Fitting a nanobody to a NifU family protein

The target is a NifU family protein, possibly just one domain of it, and the binder is a nanobody. Every structure and binding effect described here comes from computation rather than measurement. Residues are numbered sequentially along each chain, not by an antibody scheme.

Target sequence: MDEVSVAAAVEELRRPLRADGADLVLVRADPRTALVELRLELDGVGCAECILPPERLAEVVADVLRRGIPQEFELVLHDPRIPPA

Starting design: QVQLVESGGGSVQAGGSLRLSCAASGSISSFNAMAWFRQAPGKGREGVAVIFETTTYADAVKGRFTISQDNAKNTLYLQMNSLKPEDTAMYYCAASRILLSLRQIFDEDFYDYWGQGTQVTVSS

Folding the sequences together gives this model.
Amino acid sequence: MDEVSVAAAVEELRRPLRADGADLVLVRADPRTALVELRLELDGVGCAECILPPERLAEVVADVLRRGIPQEFELVLHDPRIPPA
Amino acid sequence: QVQLVESGGGSVQAGGSLRLSCAASGSISSFNAMAWFRQAPGKGREGVAVIFETTTYADAVKGRFTISQDNAKNTLYLQMNSLKPEDTAMYYCAASRILLSLRQIFDEDFYDYWGQGTQVTVSS
């Protein structure tokens, strides 16, 4: 997994999120475990319900990352809208 | 690389109907939004109807236009009824893989895939 490709793919997703007052933070990209860990930030969002539901958002994020990252990886996305179990 | 091609435009008298089609060269299921935009001469391009989780219409076309899609045929449709001269414009099919918010559905900057357009002319 290539750190430049990860950063570029995450940046593609940050543009639409920032336009709505949200953001996406790269917490960790670990090439040894092939892990990409992201956190959704909603502090500045005007309408949290306007953003795709958590499951749908995770699907779009995964699709964008798979298009931009040529190697296999596992995705962890932290979404504050998901209540604790 | 997916290509979008519109068809079904033409000339019609006010009160008439037209059905626009937008054929995709590949699967449209990978797009999380599909839309119709239009541009009248001398004006900016504006959103008409969007499928993004649900359907949304511009106020000017509500009740007269219906957007739909057929994933098996990779085709987006716009049924236009009760047409008015003000609907005269070039109509564009657009798609996005990255649209994430309901606030972005009519912002052309978040649609990366566009057809070349089909002309609709409504005479009085």
């Amino acid at each position: 997994m290539d750190e430049v490709s990860v950063a570029a793919a995450v940046e593609e997703l940050r543009r639409p999120l920032r336009a709505d007052g949200a953001d996406l933070v790269l917490v960790r990209a670990d090439p040894r475990t092939a892990l990409v860990e992201l956190r959704l930030e909603l502090d500045g969002v005007g309408c949290a319900e306007c953003i795709l539901p958590p499951e749908r958002l995770a699907e779009v994020v995964a699709d964008v990352l798979r298009r931009g990252i040529p190697q296999e990886f596992e995705l962890v996305l932290h979404d504050p809208r998901i209540p604790p179990a | 690389q997916v290509q979008l091609v519109e068809s079904g435009g033409g000339s019609v008298q006010a009160g008439g109907s037209l059905r626009l089609s937008c054929a995709a060269s590949g699967s449209i299921s990978s797009f999380n939004a599909m839309a119709w935009f239009r541009q009248a001469p001398g004006k900016g391009r504006e959103g008409v109807a969007v499928i993004f989780e649900t359907t949304t219409y511009a106020d000017a076309v509500k009740g007269r236009f219906t957007i739909s899609q057929d994933n098996a045929k990779n085709t987006l449709y716009l049924q236009m009824n009760s047409l008015k001269p003000e609907d005269t414009a070039m109509y564009y099919c657009a798609a996005s893989r990255i649209l994430l918010s309901l606030r972005q559905i009519f912002d052309e900057d978040f649609y990366d895939y566009w057809g070349q357009g089909t002309q609709v002319t409504v005479s009085s």

The nanobody sits mainly on its CDR3 loop. Its L100 lies against target P16, L17, L57 and V60, and the backbones of L100 and L102 hydrogen-bond to target L52 and C50. From CDR2, F52 rests on target L52 and E53 forms a salt bridge with target R56. Each step makes a replacement in the parent, the best design so far.

Problem: What does L100→P do in the binder's CDR3?

Solution: Predicted affinity is lower. Proline keeps the backbone hydrogen bond to target L52 and still touches P16 and L17, but no longer reaches L57 or V60. Binder R103 gains contact with target C47, which apparently cannot make up for the lost hydrophobic packing.

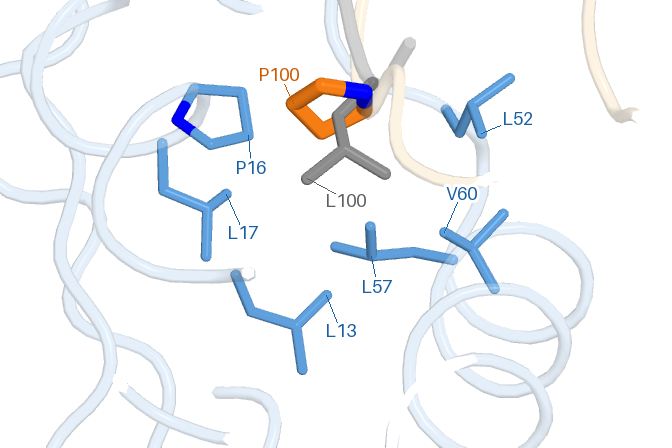
L100→P, with the old side chain gray, the new one orange and target L13, P16, L17, L52, L57 and V60 blue. These views use one predicted model apiece and draw its polar contacts as dashes; the discussion ignores those that don't recur across predictions.

Problem: How does R97→H, at the start of CDR3, compare?

Solution: It ranks about the same and is not kept. Histidine still lies against target R67 and removes the pairing of like charges, which suggests that this repulsion costs little.

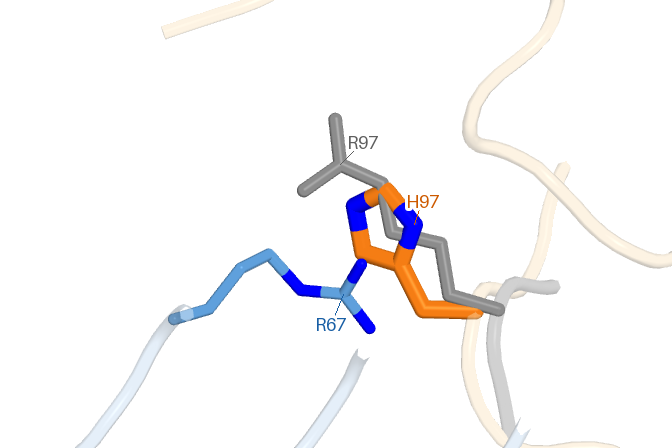
R97→H beside target R67.

Problem: What follows from L102→K in CDR3?

Solution: This is expected to enhance affinity, and it becomes the parent. Like leucine, lysine rests on target C50 and hydrogen-bonds to it through the backbone, so the contacts do not explain the gain.

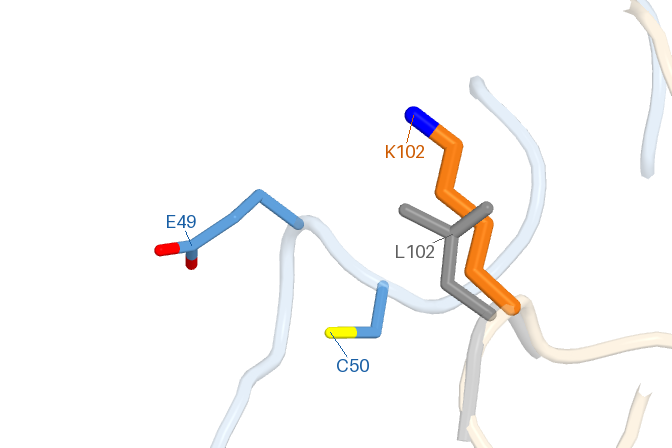
L102→K with target E49 and C50.

Problem: Next door, what is the effect of S101→H?

Solution: The design ranks better, and H101 is carried forward with K102. Histidine preserves serine's hydrogen bond to target D20 and adds packing on D20 and C50, probably filling space that serine leaves empty. Nearby, binder R103 trades contact with target D20 for C47, and Q104 gains packing on target P16.

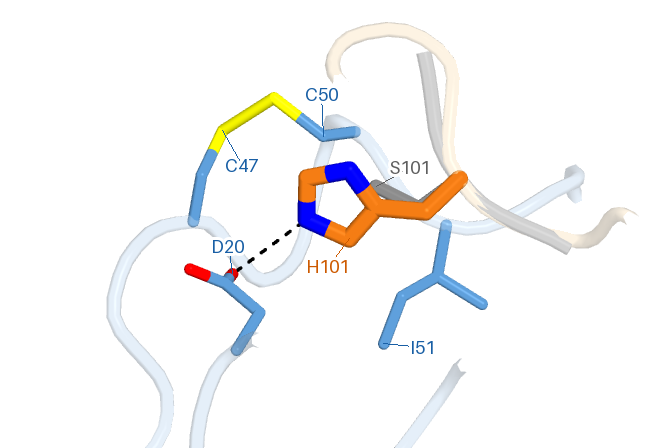
S101→H among target D20, C47, C50 and I51.

Problem: How does the binder fare with L100→F?

Solution: Predicted affinity is far lower, so leucine stays. The variant has no reliable modelled placement. The hydrophobic patch that holds leucine may be too tight for a rigid aromatic ring.

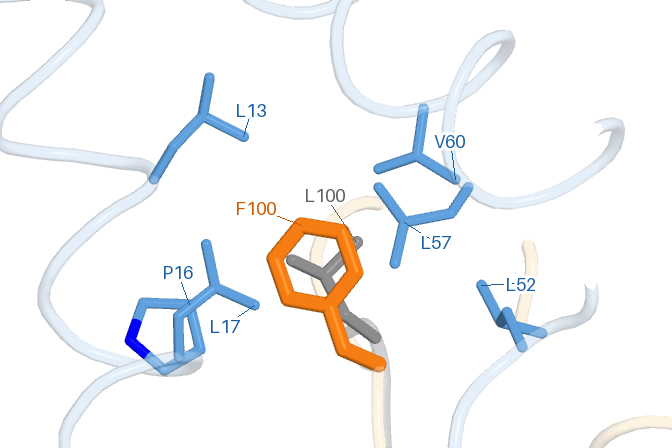
L100→F with target L13, P16, L17, L52, L57 and V60.

Problem: What happens with H101→W?

Solution: It ranks far worse and is dropped. Tryptophan touches target D20, A22, V45, C50 and I51, but its hydrogen bond goes to the backbone of P16 instead of D20. Binder K102 loses its packing on target C50, and R103 leaves C47 while forming a salt bridge with D20. The larger ring seems to win its contacts by unsettling its neighbours.

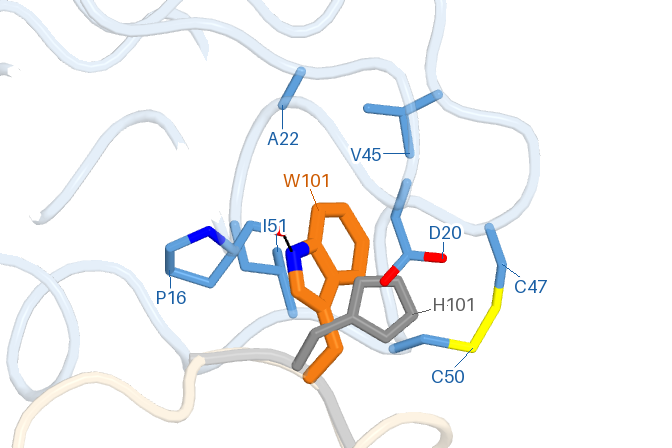
H101→W among target P16, D20, A22, V45, C47, C50 and I51.

Problem: Over in CDR1, what does S30→P do?

Solution: It is expected to reduce affinity greatly, and serine remains. Proline presses on target R67, which serine only grazes, while binder R103 loses target C47. Proline's constrained backbone may distort CDR1, though the contacts do not establish this.

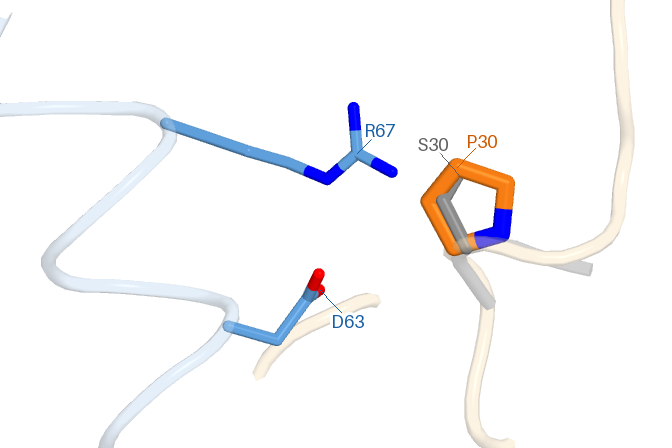
S30→P near target D63 and R67.

Problem: Later in CDR3, how does F110→L compare?

Solution: The variant ranks worse than the parent. Leucine retains target R15 and P16 but misses A19, so the broader phenylalanine probably covers this helix better.

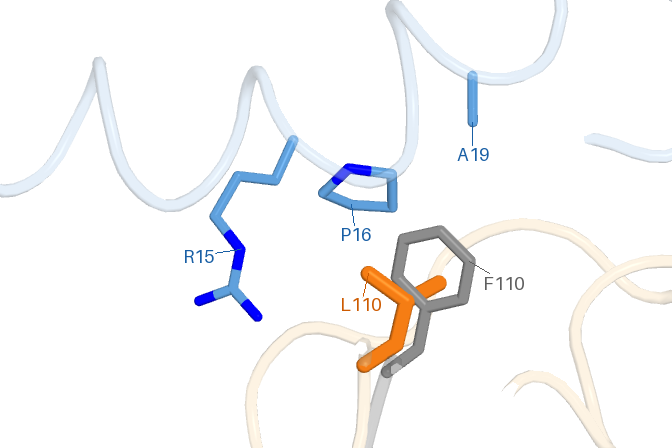
F110→L against target R15, P16 and A19.

Problem: What comes of L99→I in CDR3?

Solution: Predicted affinity falls steeply, and leucine is retained. Either side chain merely brushes target L52, but the neighbours shift. Binder H101 gains target I51 and gives up its D20 hydrogen bond, Q104 bonds to D20 instead, and R103 loses C47 and C50. Isoleucine's branching next to the backbone may reshape the loop.

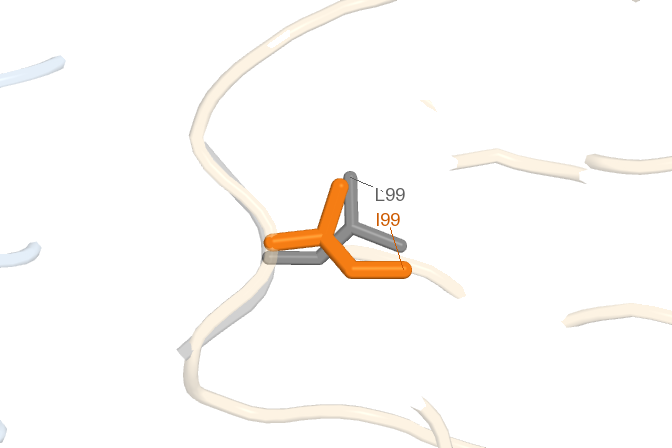
L99→I, with no target residue close enough to be drawn.

Problem: What does K102→I change?

Solution: Predicted affinity is essentially unchanged, so lysine stays. The packing and backbone bond to target C50 persist, and binder I98 gains contact with target P16. Since isoleucine does as well as lysine, positive charge is unlikely to account for the earlier gain here.

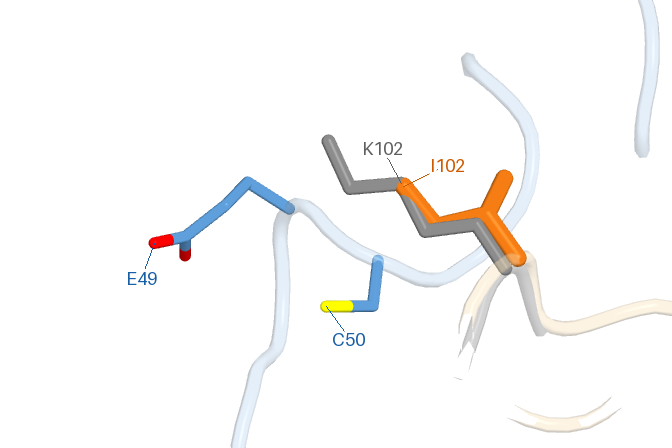
K102→I with target E49 and C50.

Problem: What is the result of R97→E?

Solution: It ranks level with the parent and is set aside. Glutamate turns the repulsion with target R67 into a salt bridge, and binder S30 also settles against R67. Arginine, histidine and glutamate all perform alike, perhaps because water screens the charges here.

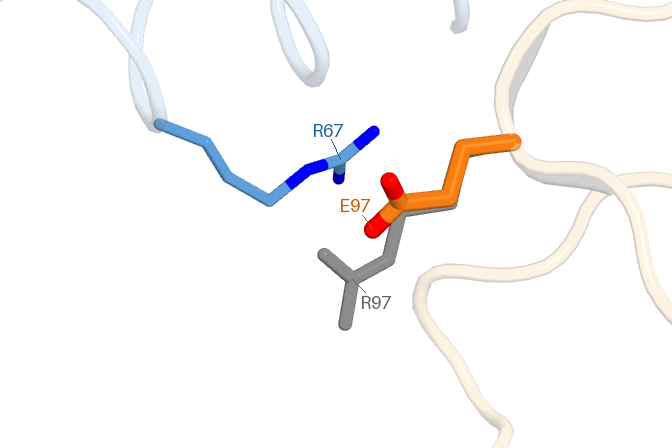
R97→E beside target R67.

Problem: Near the end of CDR3, what does D112→R do?

Solution: This replacement is expected to reduce affinity sharply and is not kept. Aspartate's salt bridge with target R15 gives way to one between arginine and target E12, while binder H101 gains target I51. The bridges appear not to be interchangeable, possibly because the new positive charge sits near R15.

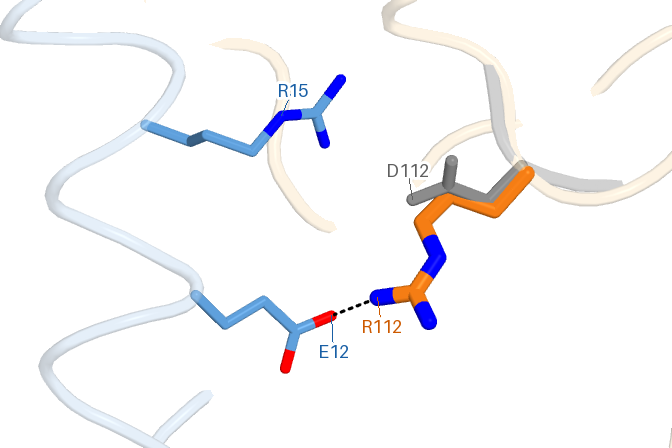
D112→R with target E12 and R15.

Problem: How does S30→T fare?

Solution: The ranking hardly moves, and serine stays. Threonine leans on target R67 as proline does, so that contact alone seems neither to help nor to explain proline's penalty.

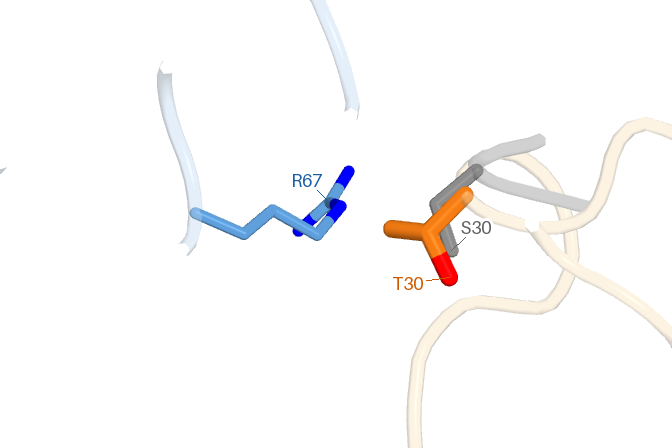
S30→T beside target R67.

Problem: In CDR2, what follows from F52→Y?

Solution: Predicted affinity is about the same, leaving the parent in place. Both rings rest on target L52. Binder I98 gains target P16, while N32 loses V60 and E53 loses packing on R56. The added hydroxyl brings no evident benefit.

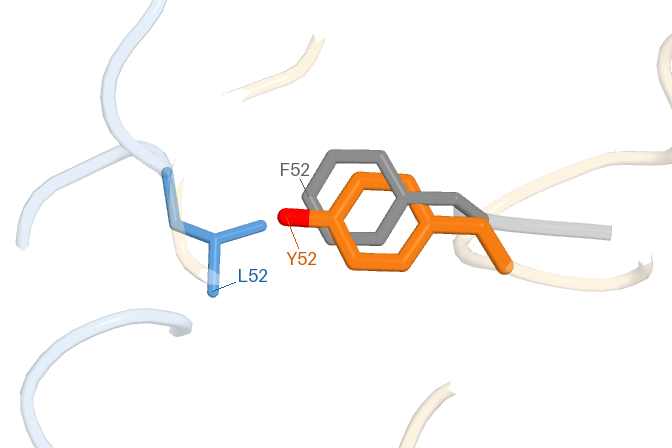
Binder F52→Y against target L52.

Problem: What is the effect of K102→F?

Solution: Predicted affinity is higher, and F102 joins H101 in the new parent. Phenylalanine keeps the packing and backbone bond to target C50 and also reaches L52. That added hydrophobic contact is a plausible source of the gain.

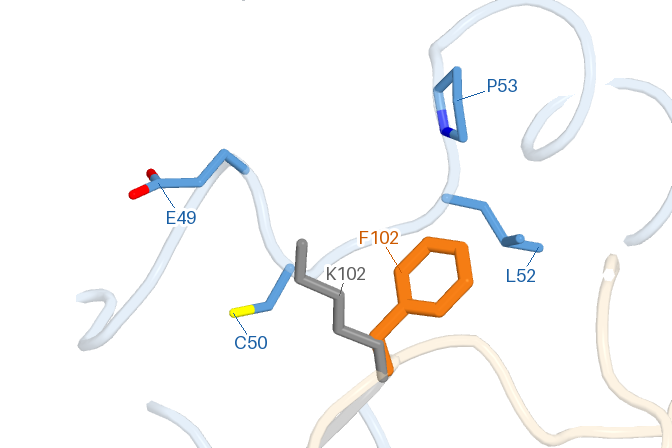
K102→F with target E49, C50, L52 and P53.

Problem: How does L100→D compare?

Solution: It ranks far worse and is discarded. The prediction cannot place this variant with confidence. Burying a carboxylate against target P16, L17, L57 and V60 would probably cost its hydration with little in return.

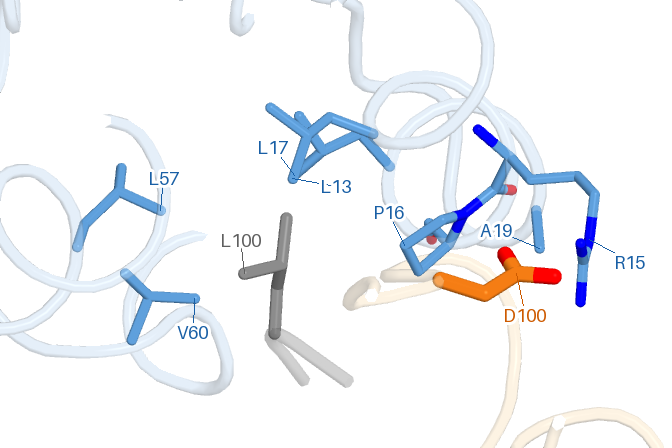
L100→D laid onto the earlier design's pose, with target L13, R15, P16, L17, A19, L57 and V60.

Problem: And what about L100→R?

Solution: Predicted affinity again drops greatly, so leucine remains. The binding geometry is too uncertain to read contacts from. Arginine is long and charged, and both traits are likely to suit a snug hydrophobic site poorly.

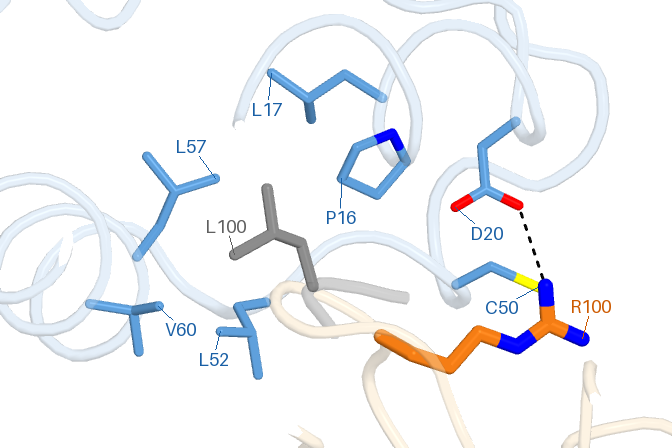
L100→R with target P16, L17, D20, C50, L52, L57 and V60.

Problem: With F102 in place, what does H101→S do?

Solution: The variant ranks far worse, and histidine stays. Serine still hydrogen-bonds to target D20, but the packing on D20 and C50 disappears, and binder R103 loses target C47. This suggests that histidine's value lies in combining the bond with a ring of suitable size.

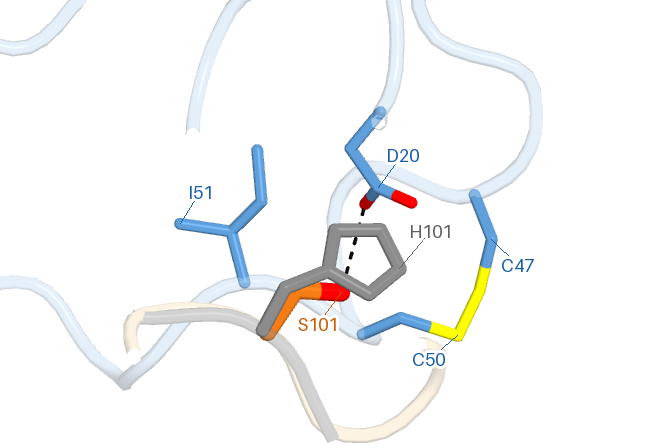
H101→S among target D20, C47, C50 and I51.

The best design overall carries S101→H/L102→F. It ranks far better than the start, and its interface is predicted with confidence.

Final design: QVQLVESGGGSVQAGGSLRLSCAASGSISSFNAMAWFRQAPGKGREGVAVIFETTTYADAVKGRFTISQDNAKNTLYLQMNSLKPEDTAMYYCAASRILLHFRQIFDEDFYDYWGQGTQVTVSS

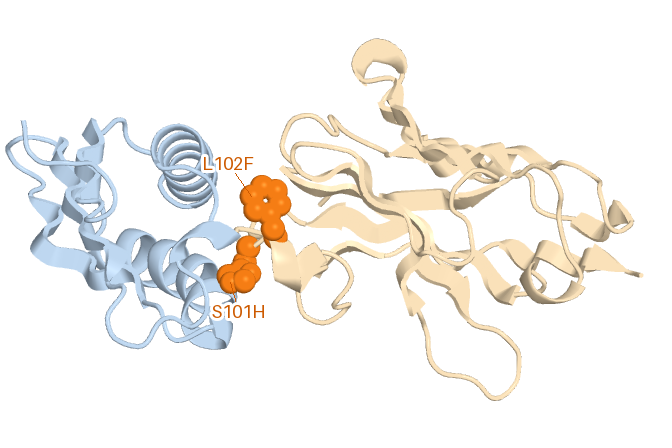
The whole final complex, with the target pale blue, the binder pale orange and the side chains that differ from the start as orange spheres.

For this target, the predictions favor a CDR3 that pairs backbone hydrogen bonds to target C50 and L52 with closely fitted side chains. Binder position 100 does best with leucine against target P16, L17, L57 and V60. Position 101 favors histidine, which both bonds to D20 and packs on C50, and position 102 favors phenylalanine spanning C50 and L52. Binder F110 on the target helix and D112 paired with target R15 are worth keeping, as is L99, which may hold the loop's shape.

The predictions argue against charge, proline or phenylalanine at binder position 100, serine or tryptophan at 101, isoleucine at 99, leucine at 110, arginine at 112 and proline at 30. They are largely indifferent to charge at 97, threonine at 30 and tyrosine at 52, so a new contact or salt bridge is not in itself a reason to expect tighter binding.